Sequence variants of a minibinder against an HTH cro/C1-type domain-containing protein

The target is an HTH cro/C1-type domain-containing protein from Rhodobacterales, or possibly one domain of it.

Target sequence: MSTDKTTYSMILCSLMSQSCGQQEIKQKDFFQESGIATGTWSRIMRGQAHFQIEDVRSACRILNCSVGELTSKADRMQVQLDKKEGVKVVSKEDLKSEGSPAGALIAGAALAFLLLRLSK

Starting binder: MSEAERRRIEVERLERIIDRYAAEIARLQAAIASMLDDPSGSSAKNSRIWDLNQEVIRLGRRVVELEN

Backbone model:
């Protein structure tokens, strides 16, 4: 049986995007203020990169939250994705080493929708 | 009309609205997936993907609100 997968960085992308939408932070301001390259963001969304901790710290400053708040939420979503949706959080190396992904890679809008429903 | 019938009509109305939002979310997800599968990256494409993700988030939030 194949297993749907995502990465922790993809969960962070979805949470950051949700926060930007809620706070009406524009795309340009988010990337400009955080210093995160849009190319890095795009590769993360494809499972080809991960955030560095300094990226997360910078994003949190623009999002007006602590790193602990963001990662606690991501950790809760990881548990709920596993328990309720059967979605496993894996590393990008795990995605590459499989060769042929038997399950779907859950990212972007699909992940965002799942996380909204899991947040209750 | 009875109160029970009024409630049933309202539930059916909300279900149709939720179905419309769910269909639009699915359409946006397919558009985003198509853009991500295209290896040609550009600032315009990345900006469009961001905007579509924001719309999915907005519609998804509406669906959750209506289900509660």
């Amino acid at each position: 049986m194949s297993t749907d997968k995502t990465t922790y960085s993809m969960i962070l992308c979805s949470l950051m995007s949700q926060s930007c939408g809620q706070q009406e932070i524009k795309q340009k301001d988010f990337f400009q203020e955080s210093g995160i390259a849009t190319g890095t963001w795009s590769r993360i969304m494809r499972g080809q990169a991960h955030f560095q901790i300094e990226d997360v710290r910078s994003a949190c400053r623009i999002l007006n939250c602590s790193v602990g708040e963001l990662t606690s939420k991501a950790d809760r979503m990881q548990v709920q994705l596993d328990k309720k949706e059967g979605v496993k959080v894996v590393s990008k190396e795990d995605l590459k080493s499989e060769g042929s992904p038997a399950g779907a890679l859950i990212a972007g809008a699909a992940l965002a929708f799942l996380l909204l429903r899991l947040s209750k | 009309m009875s109160e029970a019938e009024r409630r049933r009509i309202e539930v059916e109305r909300l279900e149709r609205i939720i179905d419309r939002y769910a269909a639009e979310i699915a359409r946006l997800q397919a558009a985003i997936a198509s853009m991500l599968d295209d290896p040609s990256g550009s600032s315009a494409k990345n900006s469009r993907i961001w905007d579509l993700n924001q719309e999915v988030i907005r519609l998804g939030r509406r669906v959750v609100e209506l289900e509660n």

All structures and mutation effects described here are computed predictions, not measurements.

Round 1. With I17V+S40D+G41E, the binder is predicted to bind more strongly than the starting design. None of these positions previously held a stable contact. In helix 2, E41 now forms salt bridges with target R43 and R46, and D40 grazes R46, while V17 stays off the interface. Binder V64 also gains contact with target K120. Charge complementarity may contribute, although no mutation is tested alone. This variant becomes the reference.

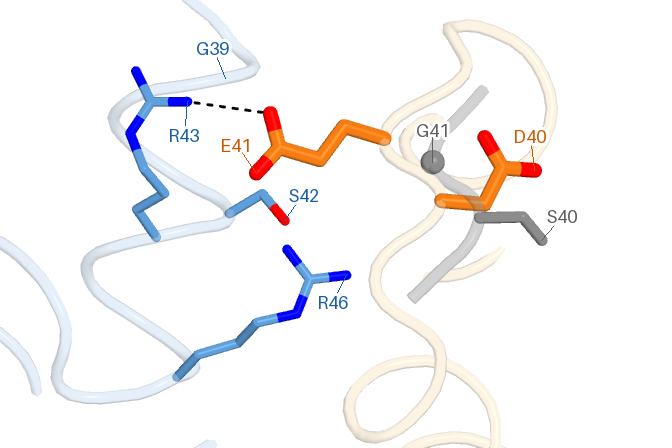
G41E and S40D near target S42, R43 and R46, with old side chains in gray, new ones in orange and target residues in blue. Here and below, any dashes link polar atoms that lie close in one sampled model; some don't hold up in repeat predictions, and the text doesn't count them.

Round 2. Predicted binding strength for Q29A+E41I+V63I seems level with the reference, which is retained. A29 gives up the glutamine's contacts with target A109 and A110, including a backbone hydrogen bond, and I41 loses the salt bridges. I63 meets target F113 as valine did. Unless the effects offset one another, neither lost interaction appears essential.

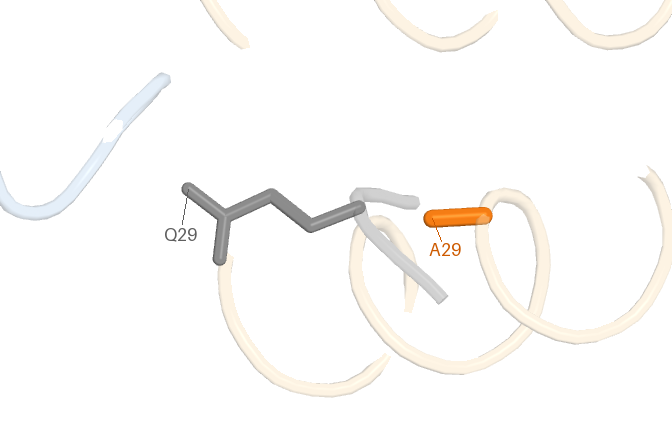
Q29A, with the old binder superposed on the new pose and no target residue near enough to draw.

Round 3. For N46Y+W50N+V64N, the predicted direction of binding is sharply downward. The model cannot place the variant reliably. In the reference, binder W50 nestles among target C20, Q27, F30, F31 and W41, V64 lies against R117 and K120, and N46 makes only glancing contacts. A small, polar asparagine would fill the largely aromatic W50 pocket poorly, making that mutation the likeliest cause.

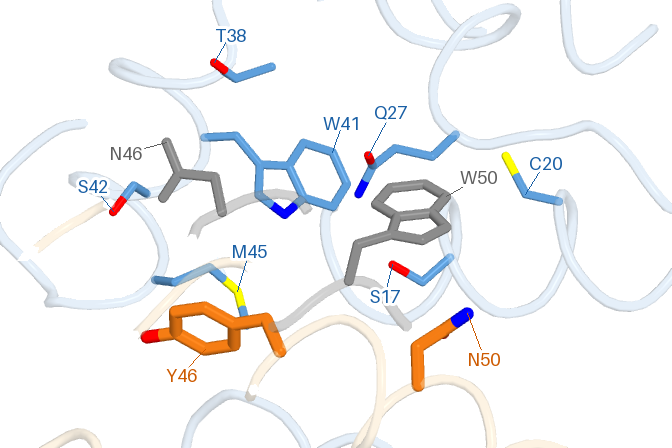
W50N and N46Y superposed on the earlier pose, near target C20, Q27, W41 and S42.

Round 4. If the binder carries A4S+E41Q+N53Q, it is expected to bind about as strongly as the reference, which stays in place. Position 4 remains away from the target. Q41 trades the salt bridges for simple contact with target R46, and Q53 settles against target G108, which N53 only brushed. As in round 2, the charge at position 41 looks dispensable.

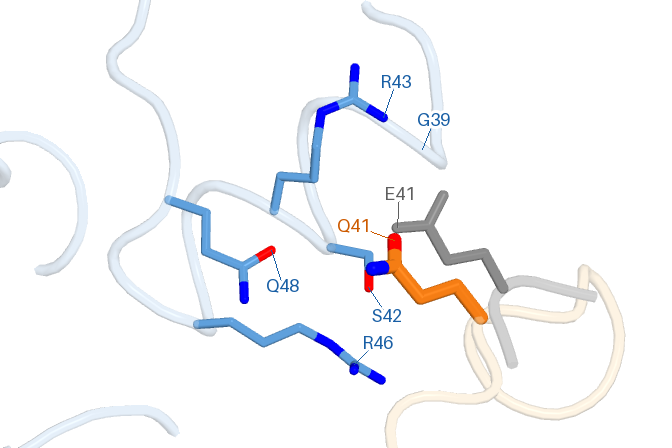
E41Q beside target S42, R43 and R46.

Round 5. Modelled binding for N53T+I57V+R61E is far weaker than for the reference, and no dependable complex emerges. All the mutations lie in helix 2, where I57 rests against target S17 and Q18, N53 skims the surface around A109, and R61 lightly meets Q18, Q22 and L116. Shorter side chains may leave gaps along this face, but their effects cannot be separated from the charge reversal.

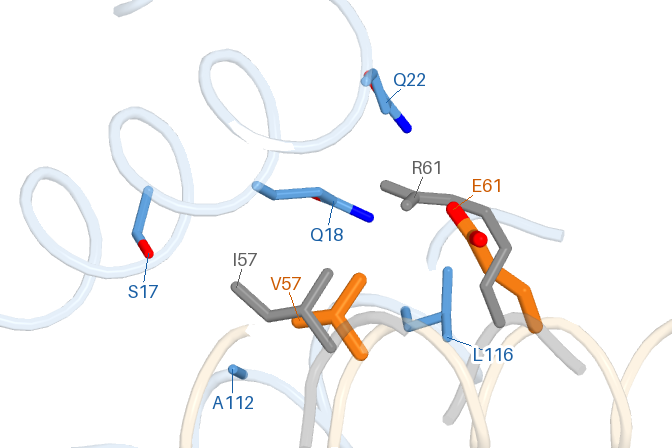
I57V and R61E near target S17, Q18, Q22 and L116.

Round 6. Q29R+Q54N+R61M lowers predicted binding greatly, leaving the binder's position uncertain. In the reference, Q29 and Q54 hydrogen-bond to the backbone of target A109 and S17, respectively. Asparagine may be too short to preserve the S17 bond, arginine may crowd A109, and methionine removes the polar tip of binder R61.

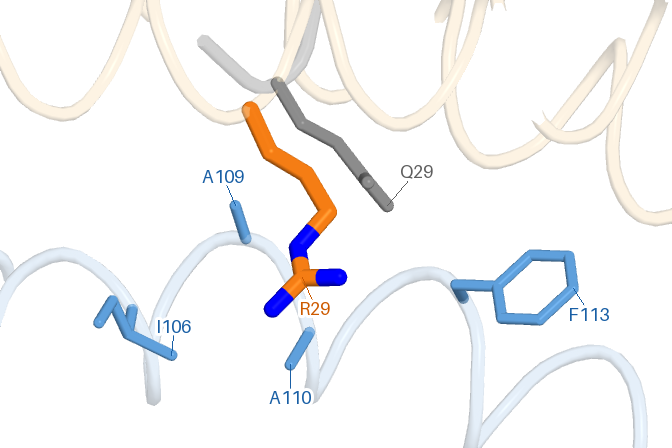
Q29R near target A109, A110 and F113.

Round 7. With Q29S+W50N+E67W, the binder is predicted to bind much less strongly, again without a reliable placement. The mutations remove the tryptophan from the aromatic pocket, shorten the side chain that reached target A109, and eliminate the salt bridge from E67 to target R117. W50N is shared with round 3, which strengthens the suspicion that the pocket needs a large ring.

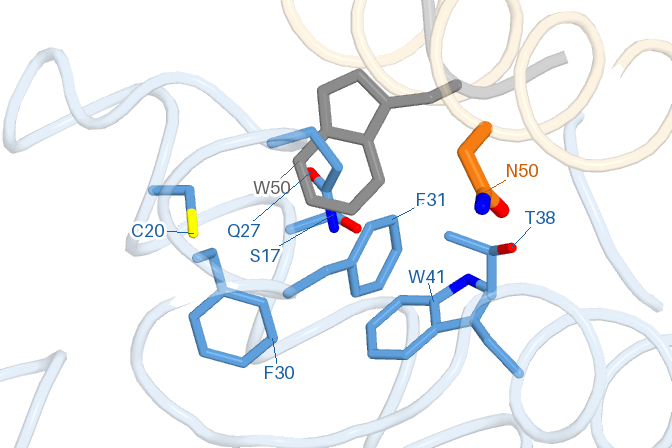
W50N among target C20, Q27, F30, F31 and W41.

Round 8. Predicted binding strength for I25V+I32V seems higher than for the reference. Each mutation trims a methyl group from helix 1, and the pose shifts. Position 25 leaves target F113 for a light contact with A109, while position 32 moves from A109 toward S42 and R46. Binder Q29 loses its hold on A109 and A110, but E15 gains a salt bridge to target R117, I18 meets F113, and A33 meets R46. The smaller residues plausibly let the helix seat differently. This variant becomes the reference.

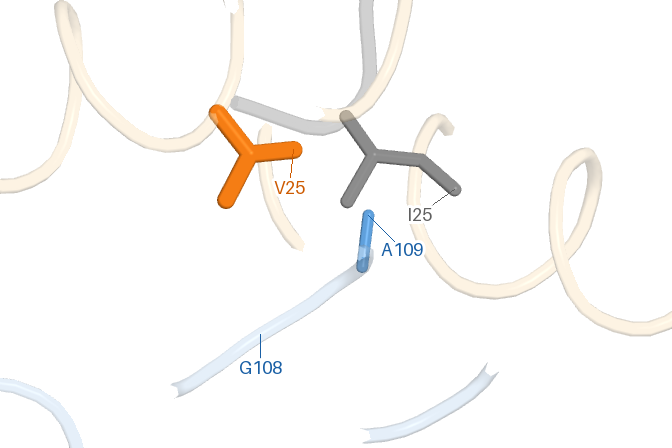
I25V near target G108 and A109, with the old binder superposed on the new pose.

Round 9. For A22G+Q29R+E67A, predicted binding moves steeply downward. R29 makes firmer contact with target M45 than glutamine did, and G22 still grazes A109. However, A67 cannot pair with target R117, and the E15 salt bridge to that arginine also disappears. Losing these acidic partners is a plausible cause, and glycine may additionally loosen helix 1.

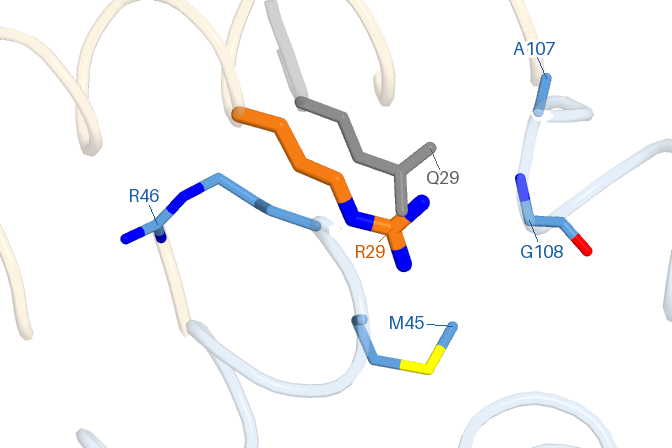
Q29R near target M45, R46 and G108.

Round 10. If V64E+E67D is introduced, the binder is expected to bind far less strongly. E64 keeps contact with target R117 and adds a salt bridge to K120. The shorter D67 no longer reaches R117, however, and binder E15 loses its bridge as well. The new ion pair apparently does not compensate, suggesting that acid placement matters more than total negative charge.

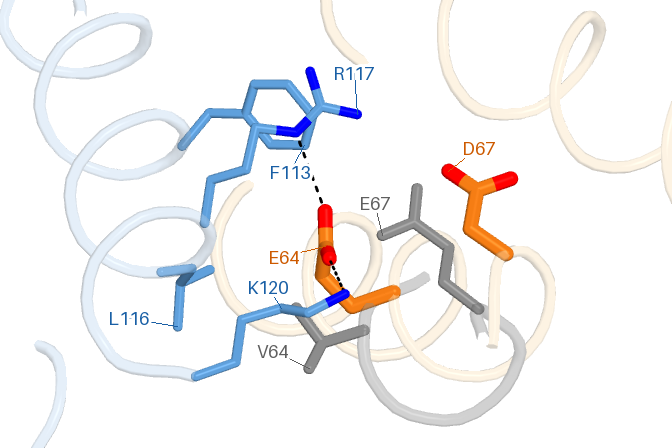
V64E and E67D near target F113, R117 and K120.

Round 11. Modelled binding for Q29A+D38S+N46D is stronger than for the reference. Binder D46 hydrogen-bonds to target S42, which asparagine only brushed, and binder N53 gains contact with target A109. A29 retains a light contact with target R46, and loop position 38 stays clear of the interface. A carboxylate is a good acceptor for a serine hydroxyl, so D46 may explain the gain, though it is not isolated. This variant becomes the reference.

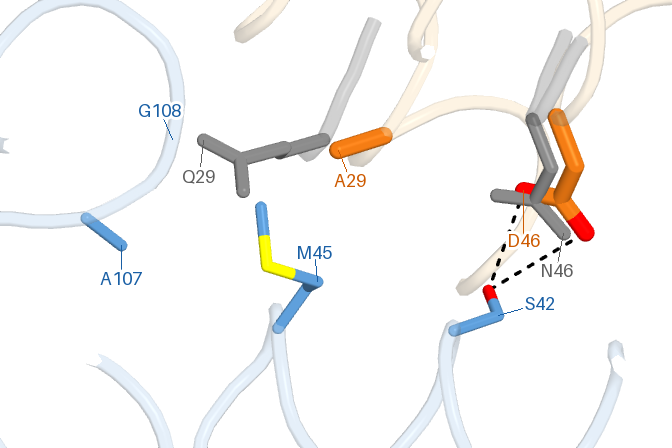
N46D and Q29A near target S42, M45 and G108.

Round 12. R13V+Y21D+A30K causes a large drop in predicted binding. None of these helix 1 positions holds a stable contact before or after, so direct interactions do not explain the result. Elsewhere, binder E15 and I18 leave target F113 and the E15 bridge to R117 breaks, while V25 meets F113 and A29 and V32 meet A109. Helix 1 appears to drift toward its arrangement before round 8.

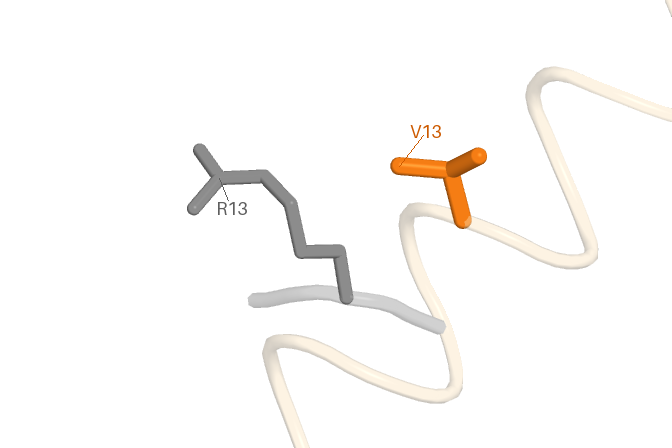
R13V, with the old binder superposed on the new pose and no target residue within drawing range.

Round 13. With E15F+R61Y+V63I, the binder is predicted to bind much less strongly. F15 keeps neither the glutamate's salt bridge to target R117 nor its contact with F113, and binder I18 also leaves F113. Y61 stays against target Q22 and L116, but hydrogen-bonds to Q22 in place of the Q18 backbone. I63 maintains its F113 contact. Since V63I was tolerated in round 2, the other mutations are more suspect.

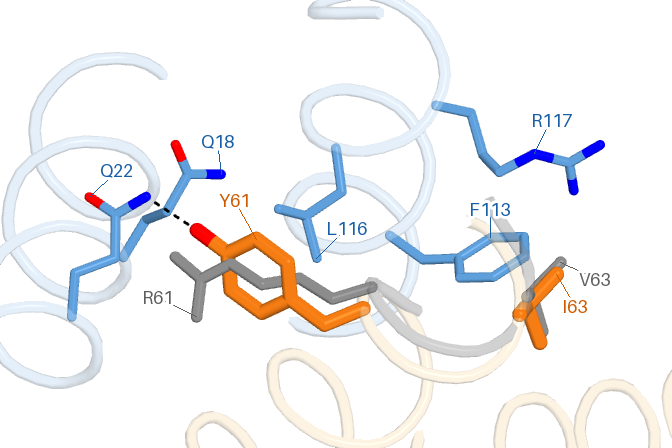
R61Y and V63I near target Q18, Q22, F113 and L116.

Round 14. Predicted binding strength for I9Y+D37A seems lower than for the reference. Neither the helix 1 position nor the loop position engages the target in either form, so any effect is presumably indirect. As in round 12, binder E15 and I18 lose their contacts around target F113 and R117, while V25 moves onto F113 and A29 onto A109 and A110.

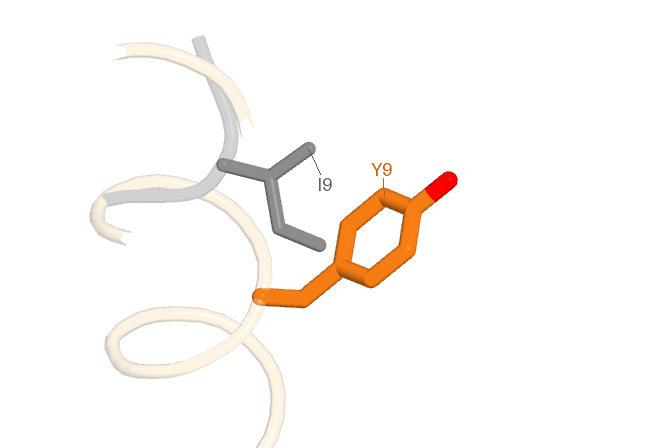
I9Y, with the old binder superposed on the new pose and no target residue close enough to show.

Round 15. For I18L+A33E+V63I, the predicted trend in binding is strongly downward. L18 loses the isoleucine's contact with target F113, and E33 loses the alanine's contact with target R46 without forming a salt bridge. I63 stays against F113, but binder E15 detaches from F113 and R117. Side-chain shape may matter more at these helix 1 sites than hydrophobicity or charge alone.

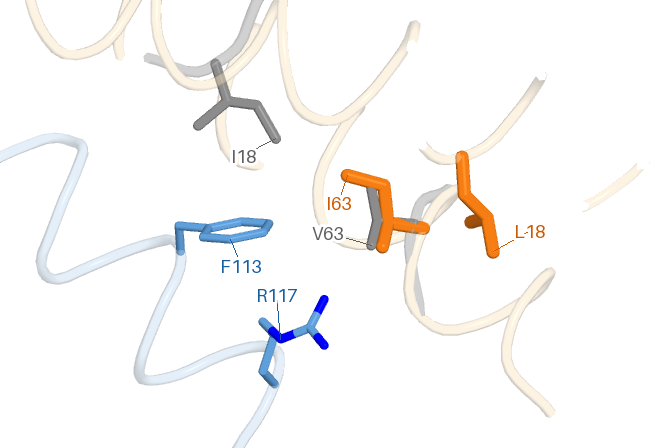
V63I and I18L near target F113 and R117.

Round 16. If the binder carries Q54F+I57V+V63I, it is expected to bind far less strongly, and its placement becomes unreliable. Phenylalanine cannot make the hydrogen bond from Q54 to the target S17 backbone. Valine offers less surface than I57, which spans target S17, Q18, A112 and L116. Either loss could be responsible, and each echoes round 5 or 6.

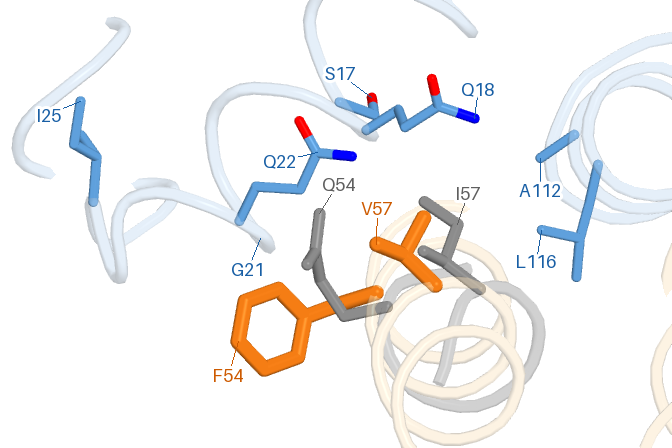
I57V and Q54F near target S17, Q18, A112 and L116.

Round 17. Modelled binding for I18L+W50L+V64F is far below that of the reference, with no trustworthy complex. Leucine is hydrophobic but lacks the broad ring that W50 presents to target F30, F31 and W41. The accompanying mutations alter the residues lying against target F113, R117 and K120, so pocket underfilling is only one possible cause.

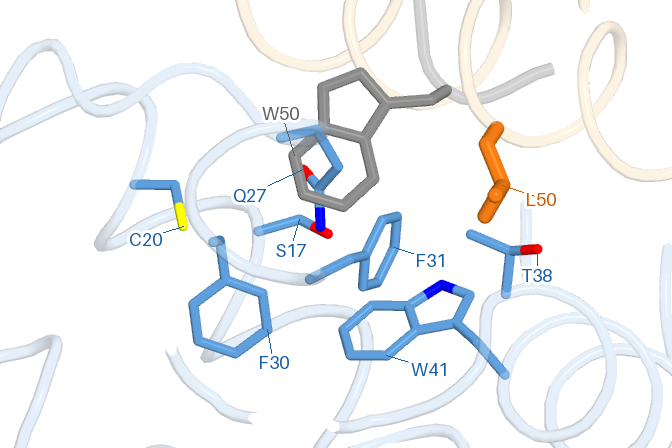
W50L among target C20, Q27, F30, F31 and W41.

Round 18. A22I+W50H+N68E weakens predicted binding greatly, and the model finds no convincing binding mode. In the reference, A22 lies lightly against target A109 and A110, and the terminal N68 grazes K120. Isoleucine may crowd the former site. Histidine is aromatic but smaller and more polar than tryptophan, and probably suits the pocket poorly.

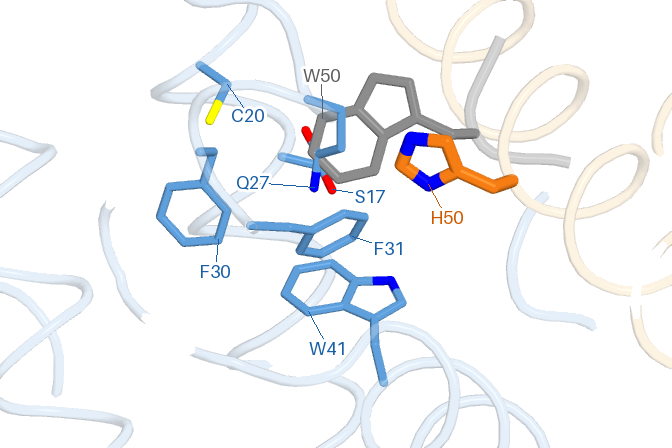
W50H among target C20, F30, F31 and W41.

Round 19. With V25F+V63N, the binder is predicted to bind much less strongly and cannot be positioned with confidence. Phenylalanine adds bulk where V25 just reaches target A109, opposing the trimming in round 8. Asparagine puts a polar amide where V63 lies against the ring of target F113. Both crowding and lost hydrophobic contact are plausible.

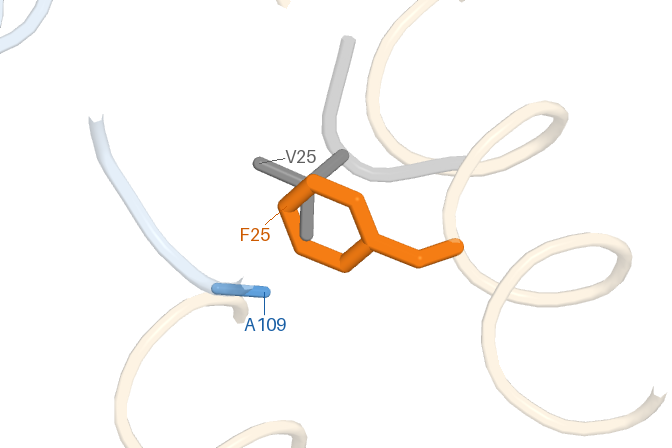
V25F superposed on the earlier pose, near target A109.

The best design overall is the round 11 variant, which carries I17V+I25V+Q29A+I32V+D38S+S40D+G41E+N46D. It has a confidently modelled interface and is predicted to bind far more strongly than the starting design.

Final binder: MSEAERRRIEVERLERVIDRYAAEVARLAAAVASMLDSPDESSAKDSRIWDLNQEVIRLGRRVVELEN

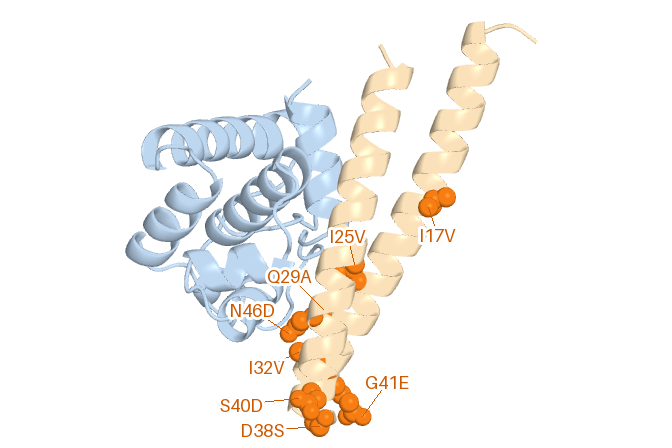
The final complex, with the target in pale blue, the binder in pale orange and side chains that differ from the start as orange spheres.

Against this target, the predictions favor a helix 2 anchored by W50 in the pocket formed by target C20, Q27, F30, F31 and W41. Hydrophobic side chains follow along that helix: V56 against target A109, I57 against A112 and L116, V63 against F113, and V64 beside R117 and K120. Polar residues of suitable reach complete the face, with D46 and S47 hydrogen-bonding to target S42 and Q27, and N53, Q54 and R61 to the backbone of A109, S17 and Q18.

In helix 1, the predictions favor compact residues at positions 22, 25, 29, 32 and 33, with I18 against target F113 and E15 paired with R117. Every variant that loses this salt bridge fares worse, including those mutated only away from the interface. Glutamate at 67 also seems worth keeping, although its own bridge to R117 is not a stable feature of the final model, whereas the charge at 41 appears optional. The changes to avoid, each inferred from combined mutations, are replacing W50 or Q54, shortening I57, making position 63 polar, and adding bulk to the target-facing side of helix 1.